# Minibinder design against a siderophore-interacting protein from Polyangia

Target sequence: MSSVKGLLLDAVGRFALRDAKVVAVREVGPVMRAIELTGEKLRAVDWVPGDKIQILLPSKDVRTYTPTRWDSRAGTTEILAYHHGTSPGSAWSRATAVGDTVRFVGPQRSLRRASSSKHAILFGDETSFGVACALAGVDATTLHGVLEVTSRGEAEPVVTACGAHVDLVERRAADAHLDEVTQRLVALLAAHPGAELLMTGRAQSIQAVRARLRDSGVRPRDQSKPYWSVGKAGLD

Starting minibinder: MTIKEKIAEIKANRTESFRSDKFTAEVDGEIYNLVFRYFKEEDLLEVYIYDEDDNFLDSLLLPLNGGIQ

Structure prediction before any mutation:
């Protein structure tokens, strides 16, 4: 799957790519790195919290990130890179060093809040911490959420660093944890009538949660921007 | 037809906005189904990526108008 994106970008994307340099790398718990980028082409950019970038890795795999912040005057932005296992994105996250060049397309519109005064409820996973941080930056008091994670202990430092009011639910076999995820989302939707549901992360999880909400008679206004899905080796 | 050839076809024929029929491609021994959406005003190509069973995998936005760096 990620090789498909690389082929698409190779056929099209040499134009409109932006170059940036890594100026800082910081560990945020054991599975997350905060990577700060700088570059002249990051100046005067109209980034809206939730807008995403797509990084073209040296392997020609593409990885999607939602910057946590963007300073268009200074020409800087930050992403949170999750690494688990041996995927090209995980390898890149672990190997990235100050001074490296990063090439990306974007920012491009993705998940956005209607306004700071309207409650928003986020569903996602470890790849959604960038979205969580960005949307919390609009107004953390009106952002709520549930993230599915492999390890609560490994993810908690990221929640703390983000200042986002999100619950963490650990994954279980056969997606059994999605019952608890759905129960928590139903409770949040009931507590905040009119809130918008923003869903990202794994496509299968989004589909399953949407079906469970429908079965519970809950039909919120929602946006869905899957970032990845489970596939066989070579799909990523 | 390869993904590269399909993109070349789209670029050559991008006179109006469109949503394509399903395009099936094989990459690294796996079958994918792609659906393209073209936005003429923005000269952007959105690509939906599905697996062989048409489960949604991802989407990608591609600026087609080159020369802007």
């Amino acid at each position: 799957m990620s090789s498909v994106k690389g082929l698409l970008l190779d056929a099209v994307g040499r134009f409109a790519l932006r170059d940036a340099k890594v100026v800082a790398v910081r560990e945020v718990g054991p599975v997350m790195r905060a990577i700060e980028l700088t570059g002249e082409k990051l100046r005067a950019v109209d980034w809206v919290p939730g807008d995403k970038i797509q990084i073209l890795l040296p392997s020609k795999d593409v990885r999607t990130y939602t910057p946590t912040r963007w300073d268009s005057r200074a020409g800087t932005t930050e992403i949170l890179a999750y690494h688990h296992g041996t995927s090209p994105g995980s390898a890149w996250s672990r190997a990235t060093a100050v001074g490296d060049t990063v090439r990306f397309v974007g920012p491009q519109r993705s998940l956005r809040r209607a306004s700071s005064s309207k409650h928003a409820i986020l569903f996602g996973d470890e790849t959604s911490f960038g979205v969580a941080c960005a949307l919390a930056g609009v107004d953390a008091t009106t952002l709520h959420g549930v993230l599915e994670v492999t390890s609560r202990g490994e993810a908690e430092p990221v929640v703390t660093a983000c200042g986002a009011h999100v619950d963490l639910v650990e994954r279980r076999a056969a997606d059994a944890h999605l019952d608890e995820v759905t129960q928590r989302l139903v409770a949040l939707l009931a507590a905040h009538p009119g809130a918008e549901l923003l869903m990202t992360g794994r496509a299968q999880s989004i589909q399953a949660v949407r079906a469970r909400l429908r079965d519970s008679g809950v039909r919120p206004r929602d946006q869905s921007k899957p970032y990845w899905s489970v596939g066989k080796a070579g799909l990523d | 037809m390869t993904i590269k050839e399909k993109i070349a076809e789209i670029k050559a024929n991008r006179t109006e906005s469109f949503r394509s029929d399903k395009f099936t491609a094989e990459v690294d021994g796996e079958i994918y189904n792609l659906v393209f959406r073209y936005f003429k005003e923005e000269d952007l190509l959105e690509v939906y990526i599905y697996d062989e069973d048409d489960n949604f995998l991802d989407s990608l936005l591609l600026p087609l108008n080159g020369g802007i760096q």

All structures and binding outcomes here come from computed predictions, not measurements.

## 1. L57M+L62M

The template, meaning the best design so far, is initially the starting minibinder. On its fourth strand, Leu57 rests against target Met1, and Leu62 against Leu8 and Val12 of a target helix. In simulations of the complex, the mutant is predicted to bind about as favorably as the template, which is retained. Met57 makes no lasting contact, while Met62 keeps leucine's partners and adds target Leu9. A flexible hydrophobic side chain seems an adequate substitute at 62.

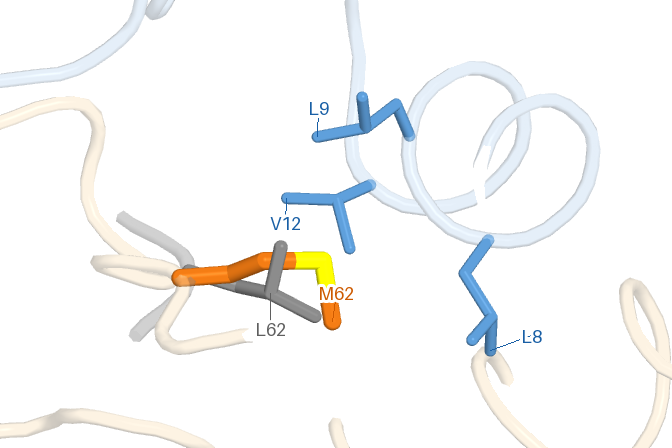
L62M beside target Leu8, Leu9 and Val12, with the old side chain gray, the new one orange and target residues blue. In every panel, a dashed line is a polar contact in that particular model; only those that persist from model to model count as bonds in the text.

## 2. I3V+I68S

Binder Ile3, in the first helix, lies against target Leu7 and Leu8; loop residue Ile68 has no regular partner. Adding these mutations should make little difference to binding, so the template stays. Val3 reaches both leucines and Ser68 remains free, suggesting that a slightly smaller hydrophobic group suffices at 3.

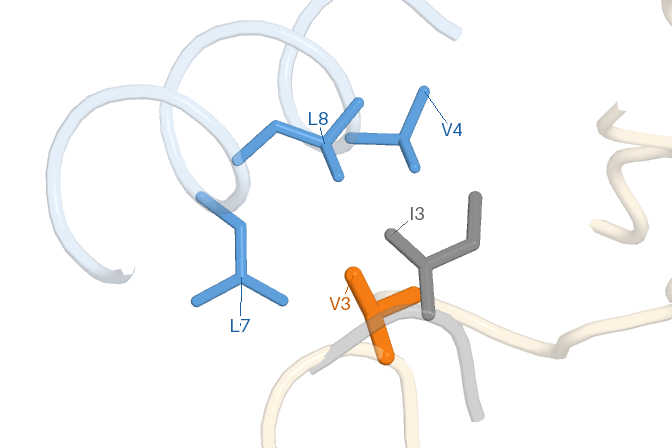
I3V with target Val4, Leu7 and Leu8.

## 3. P63N+G66M

Binder Pro63, in the fourth strand, grazes target Val12, Ala16, Val105 and Gln108, and loop residue Gly66 brushes target Phe15. Carrying both mutations, the modelled complex appears less stable than the template's, and they are dropped. The mutant cannot be placed reliably on the target. Proline restricts the backbone and glycine permits unusual turns, so either replacement might disturb this segment's shape.

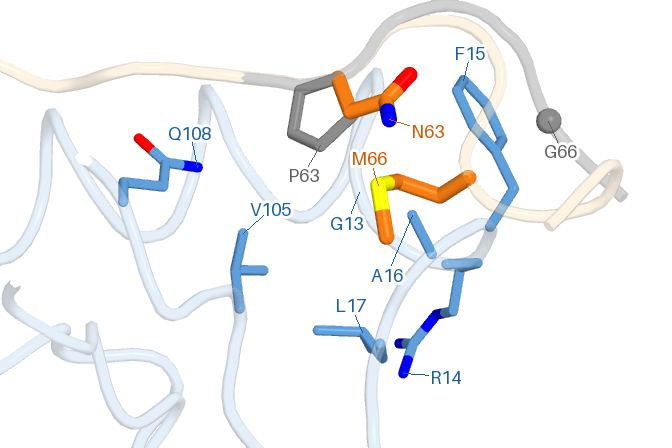
P63N+G66M laid onto the template's pose, near target Phe15, Ala16, Val105 and Gln108.

## 4. L64F+N65R

In the binder's final loop, Leu64 contacts target Val12 and Asn65 skims target Phe15. Under these mutations, predicted affinity holds roughly steady, and the template stands. Phe64 finds no consistent partner, Arg65 still only skims Phe15, and binder Leu61 loses its backbone hydrogen bond to target Gln108. Those contacts appear dispensable here.

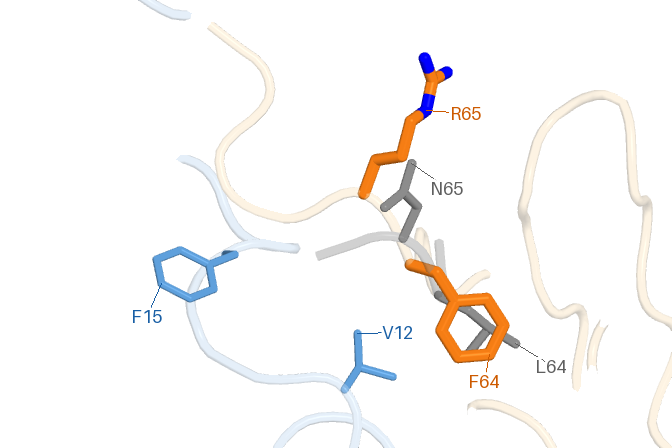
L64F+N65R with target Val12 and Phe15.

## 5. F56M+L64I

Binder loop residue Phe56 lightly touches target Pro226 and Ser229, while Leu64 sits on target Val12. In simulations, this mutant is predicted to bind about as favorably as the template, and it is not adopted. Met56 settles against Pro226, but Ile64 nearly loses Val12. Small effects may cancel, or neither may matter much.

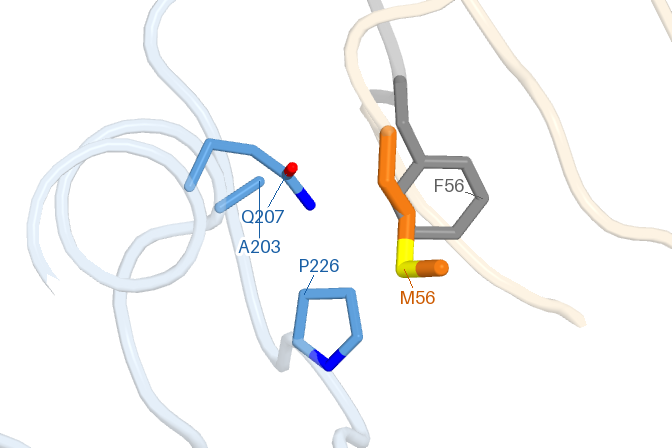
F56M with target Ala203, Gln207 and Pro226.

## 6. L34A+I68Q

Binder Leu34, on the second strand, only grazes target Val4, and Ile68 has no lasting target contact. Adding this pair should make binding weaker, so the template is kept. No dependable pose emerges. Alanine may leave a cavity in the binder's own core, although its effect cannot be separated from that of Gln68.

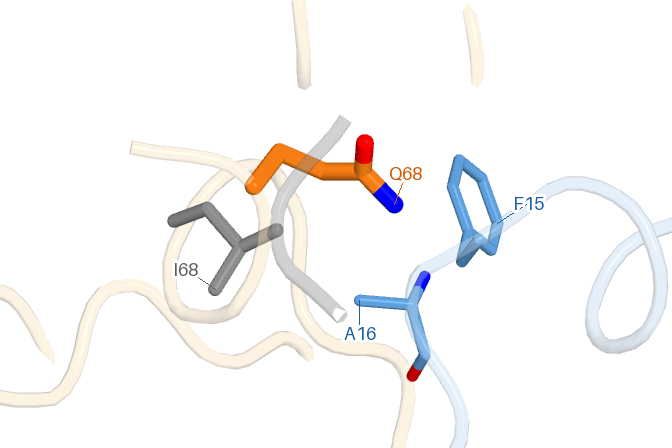
I68Q with target Phe15 and Ala16.

## 7. D58A

Binder Asp58, on the fourth strand, lies against target Met1 and Lys5 and forms a salt bridge with the lysine. Carrying D58A, the predicted complex appears far less stable than the template's, and the mutation is discarded. The binding pose becomes uncertain. Alanine cannot pair with Lys5, and since this is the only mutation, the result suggests that the carboxylate is an important anchor.

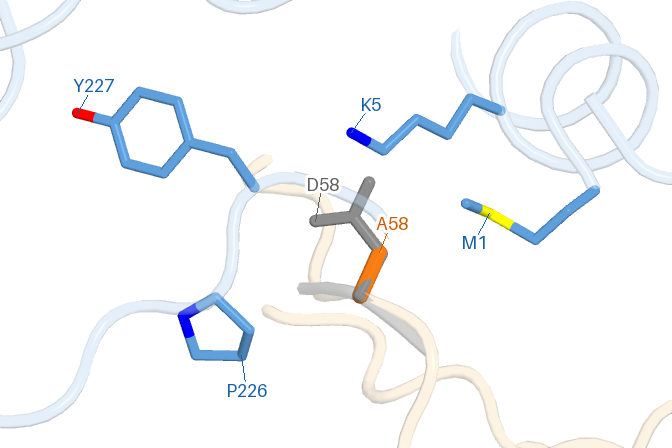
D58A laid onto the template's pose, with target Met1, Lys5, Pro226 and Tyr227.

## 8. S59D+L61S

On the same binder strand, Ser59 makes glancing contact with target Lys5, Lys52 and Gln54. Leu61 leans on target Gln108 and shares a backbone hydrogen bond with it. Under these mutations, predicted affinity goes up, and the mutant becomes the template.

Asp59 forms salt bridges with target Lys52 and Lys225. Ser61 hydrogen-bonds to Lys52 while staying against Gln108, and both new residues make backbone hydrogen bonds with target Gln54. Binder Lys11 also gains a hydrogen bond to the backbone of target Val12. An acid and a small hydroxyl group plausibly suit this polar, positively charged patch, though neither is tested alone.

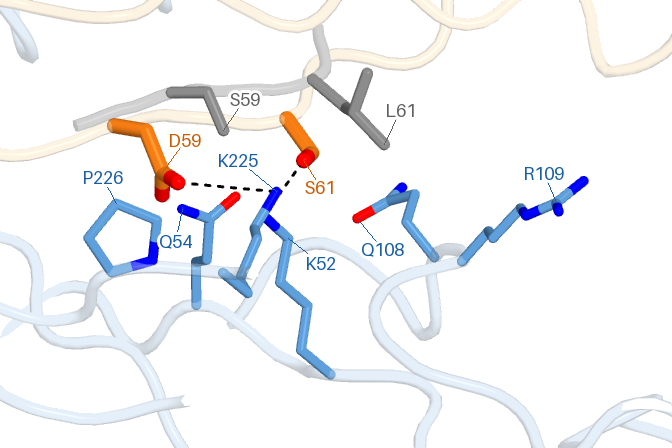
S59D+L61S with target Lys52, Gln54, Gln108 and Lys225.

## 9. L34W+L64I

Binder Leu34 sits at the edge of contact with target Val4, and Leu64 rests on target Val12. In simulations, the mutant is predicted to bind less favorably than the template, and it is set aside. Trp34 reaches target Val4 and Leu8, but binder Ile3 loses target Leu7, binder Ile49 loses Val4, and Ile64 only brushes Val12. Because L64I was tolerated in mutant 5, the likelier cause is the bulky indole displacing its neighbors.

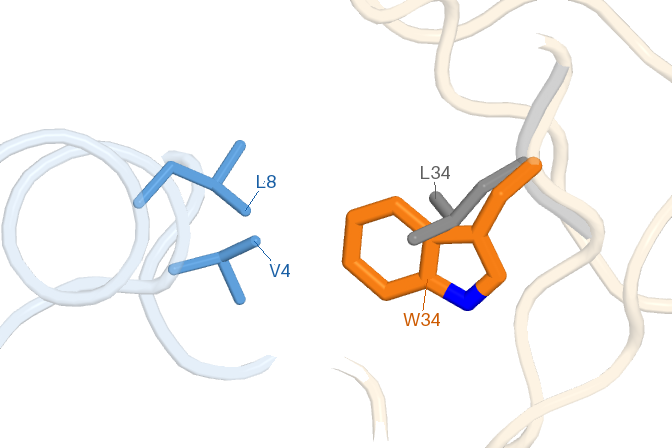
L34W with target Val4 and Leu8, the old binder laid onto the new pose.

## 10. E26I+N65E

Neither binder Glu26, on the first strand, nor loop residue Asn65 holds a target contact in the current template. Adding these mutations should make binding tighter, and both are carried forward. Ile26 makes no lasting contact, while Glu65 lies against target Phe15. Binder Asp51 and Leu57 also reach target Lys232. Isoleucine favors strands and might steady the fold, but the contacts do not establish which mutation helps.

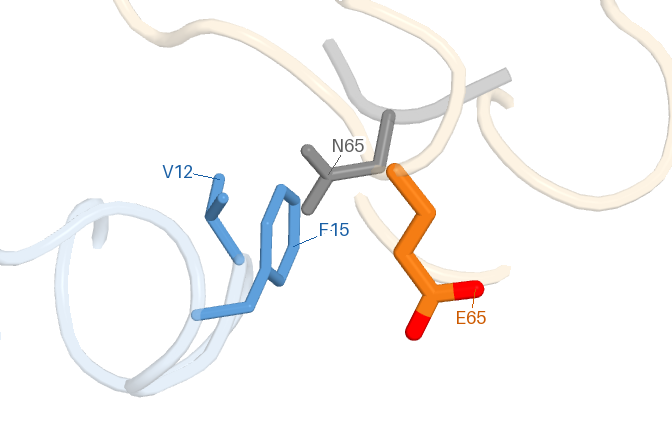
N65E with target Val12 and Phe15.

## 11. F56E

Binder Phe56 now rests on Pro226 in a target loop. Carrying F56E, the modelled complex appears more stable than the template's, and this mutant takes its place.

Glu56 keeps the proline contact and adds a salt bridge to target Lys225. Nearby, binder Asp58 gains a salt bridge and Asp59 a backbone hydrogen bond with target Lys52, and binder Asn55 meets target Gln207. Some contacts go, including the hydrogen bond from binder Ser61 to Lys52. Charge probably explains the gain: phenylalanine and methionine can both cover Pro226, but neither can pair with the adjacent lysine.

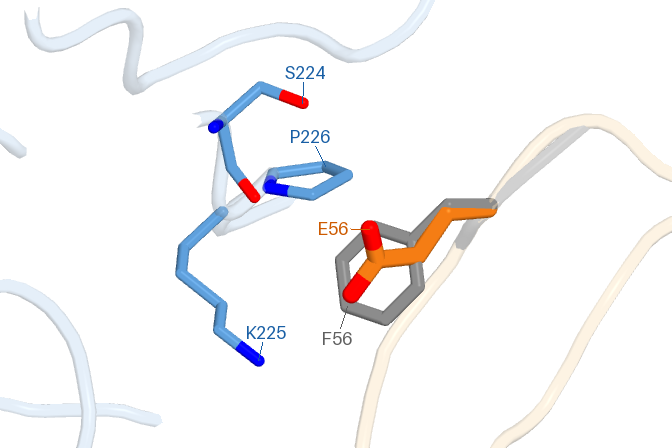
F56E with target Ser224, Lys225 and Pro226, the old binder laid onto the new pose.

## 12. L62W

Binder Leu62 sits against Leu8 and Val12 on the target helix. Under L62W, predicted affinity falls sharply, so leucine stays. Trp62 keeps both partners and adds target Leu9, Ala16 and Val105. However, binder Leu60 loses target Leu8, Ser61 no longer lies against target Gln108, and Pro63 leaves target Ala16. The rigid indole seems to wedge the strand away, whereas the slimmer methionine of mutant 1 was accommodated.

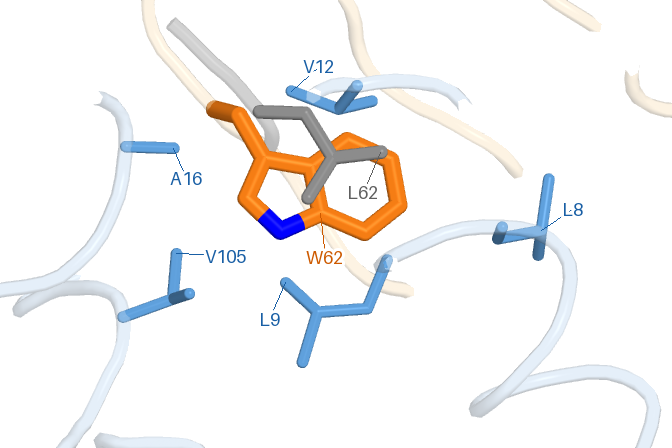
L62W with target Leu8, Leu9, Val12, Ala16 and Val105.

## 13. E46L+E65N

Binder Glu46, on the third strand, has no regular target partner, and Glu65 now just brushes target Phe15. In simulations, this mutant is predicted to bind less favorably than the template, which is retained. Leu46 stays out of contact and Asn65 still brushes Phe15. Elsewhere, binder Asp58 and Asp59 lose a salt bridge and a backbone hydrogen bond, respectively, with target Lys52, and Asp59 loses a hydrogen bond to target Gln108. Removing negative charge may play a part, but any effect appears indirect.

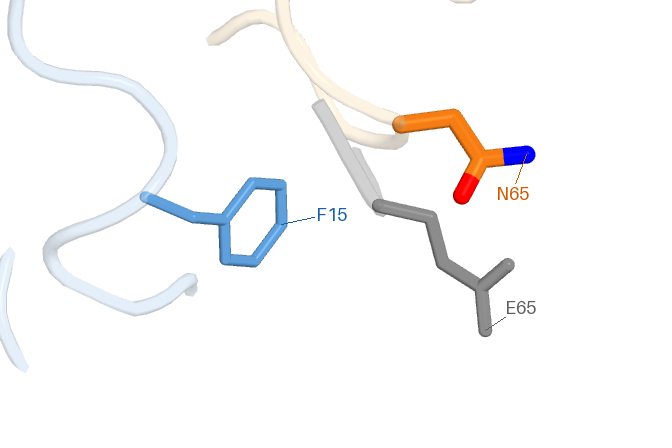
E65N with target Phe15.

## 14. N55Y+E65N

Binder loop residue Asn55 lies against Gln207 in a target helix, with Glu65 marginally touching target Phe15. Adding this pair should leave binding essentially unchanged, and the template remains. Tyr55 preserves the Gln207 contact, while Asn65 drifts from Phe15. Unless tyrosine masks a loss, Glu65 contributes little, which points toward E46L as the liability in mutant 13.

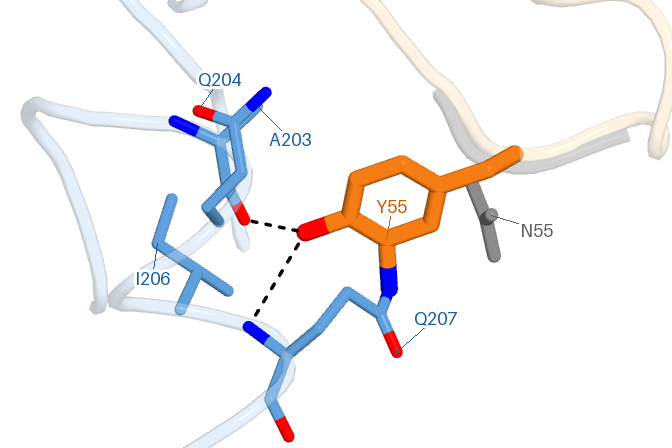
N55Y with target Ala203, Gln204, Ile206 and Gln207.

## 15. E46L+E56F

Binder Glu46 has no lasting target contact, whereas Glu56 pairs with target Lys225 and rests on Pro226. Carrying these mutations, the predicted complex appears much less stable than the template's, and both are rejected. No reliable pose is found. Phenylalanine cannot form the salt bridge that accompanied the gain in mutant 11, and E46L may compound the loss.

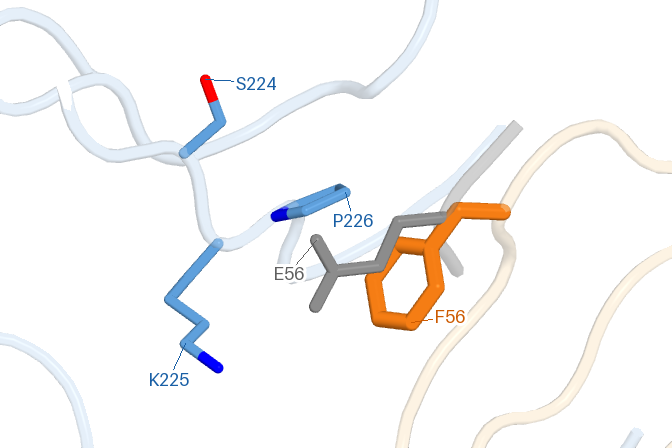
E56F with target Ser224, Lys225 and Pro226.

## 16. K11W+N55D

Binder Lys11, in the first helix, grazes target Ala11 and Val12, and Asn55 contacts target Gln207. Under these mutations, computed affinity drops steeply, leaving the template in place. Trp11 finds no steady partner, while Asp55 stays against Gln207. Binder Glu56 gains a backbone hydrogen bond to Gln207, but Asp58 loses its salt bridge and Asp59 its backbone hydrogen bond to target Lys52. Another acid may shift this already acidic segment, or tryptophan may disturb the helix; the pair leaves the cause unresolved.

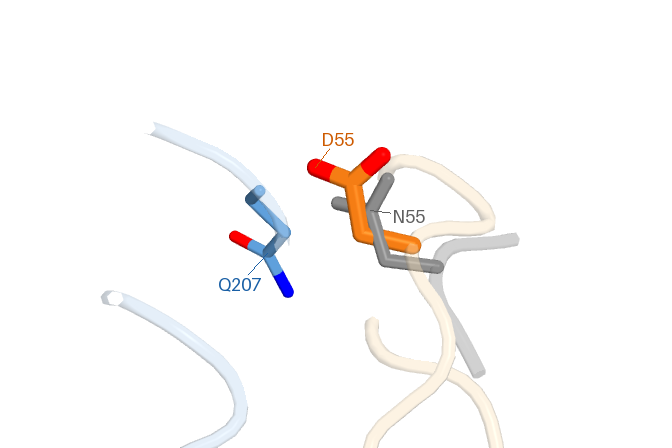
N55D with target Gln207.

## The final design and what the target favors

The best design is mutant 11, which carries E26I+F56E+S59D+L61S+N65E. It has a confidently modelled interface and is predicted to bind far better than the starting minibinder.

Final sequence: MTIKEKIAEIKANRTESFRSDKFTAIVDGEIYNLVFRYFKEEDLLEVYIYDEDDNELDDLSLPLEGGIQ

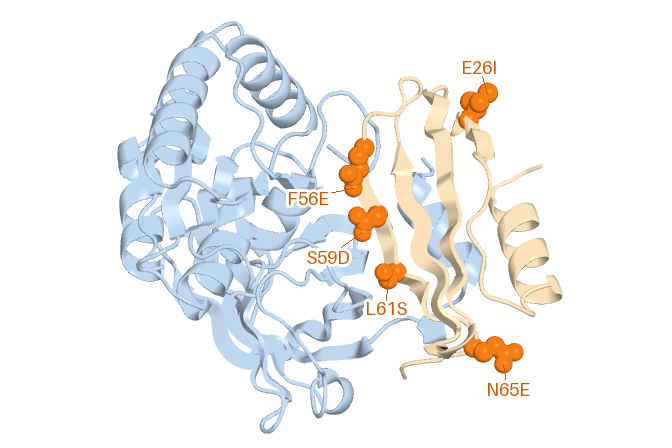
The final complex, with the target pale blue, the binder pale orange and side chains that differ from the start as orange spheres.

The predictions favor acidic side chains facing the target's lysines: binder Glu56 with Lys225, Asp58 with Lys5 and Lys52, and Asp59 with Lys52 and Lys225. Single mutations support the acids at 56 and 58. Asp59 is supported together with the small, polar Ser61, and both make backbone hydrogen bonds with target Gln108.

They also favor moderately sized hydrophobic residues against target Val4, Leu7, Leu8 and Val12, supplied chiefly by binder Ile3, Ile7, Val27, Val47, Ile49, Leu60 and Leu62. Valine at 3 and methionine at 62 appear acceptable, and positions 64 and 65 tolerate some variation.

The clearest things to avoid are losing the acid at 56 or 58 and placing tryptophan at 62, where extra contacts come at the neighbors' expense. Evidence from paired mutations also argues for caution with K11W, N55D and E46L, with much larger or smaller residues at 34, and with replacing Pro63 or Gly66.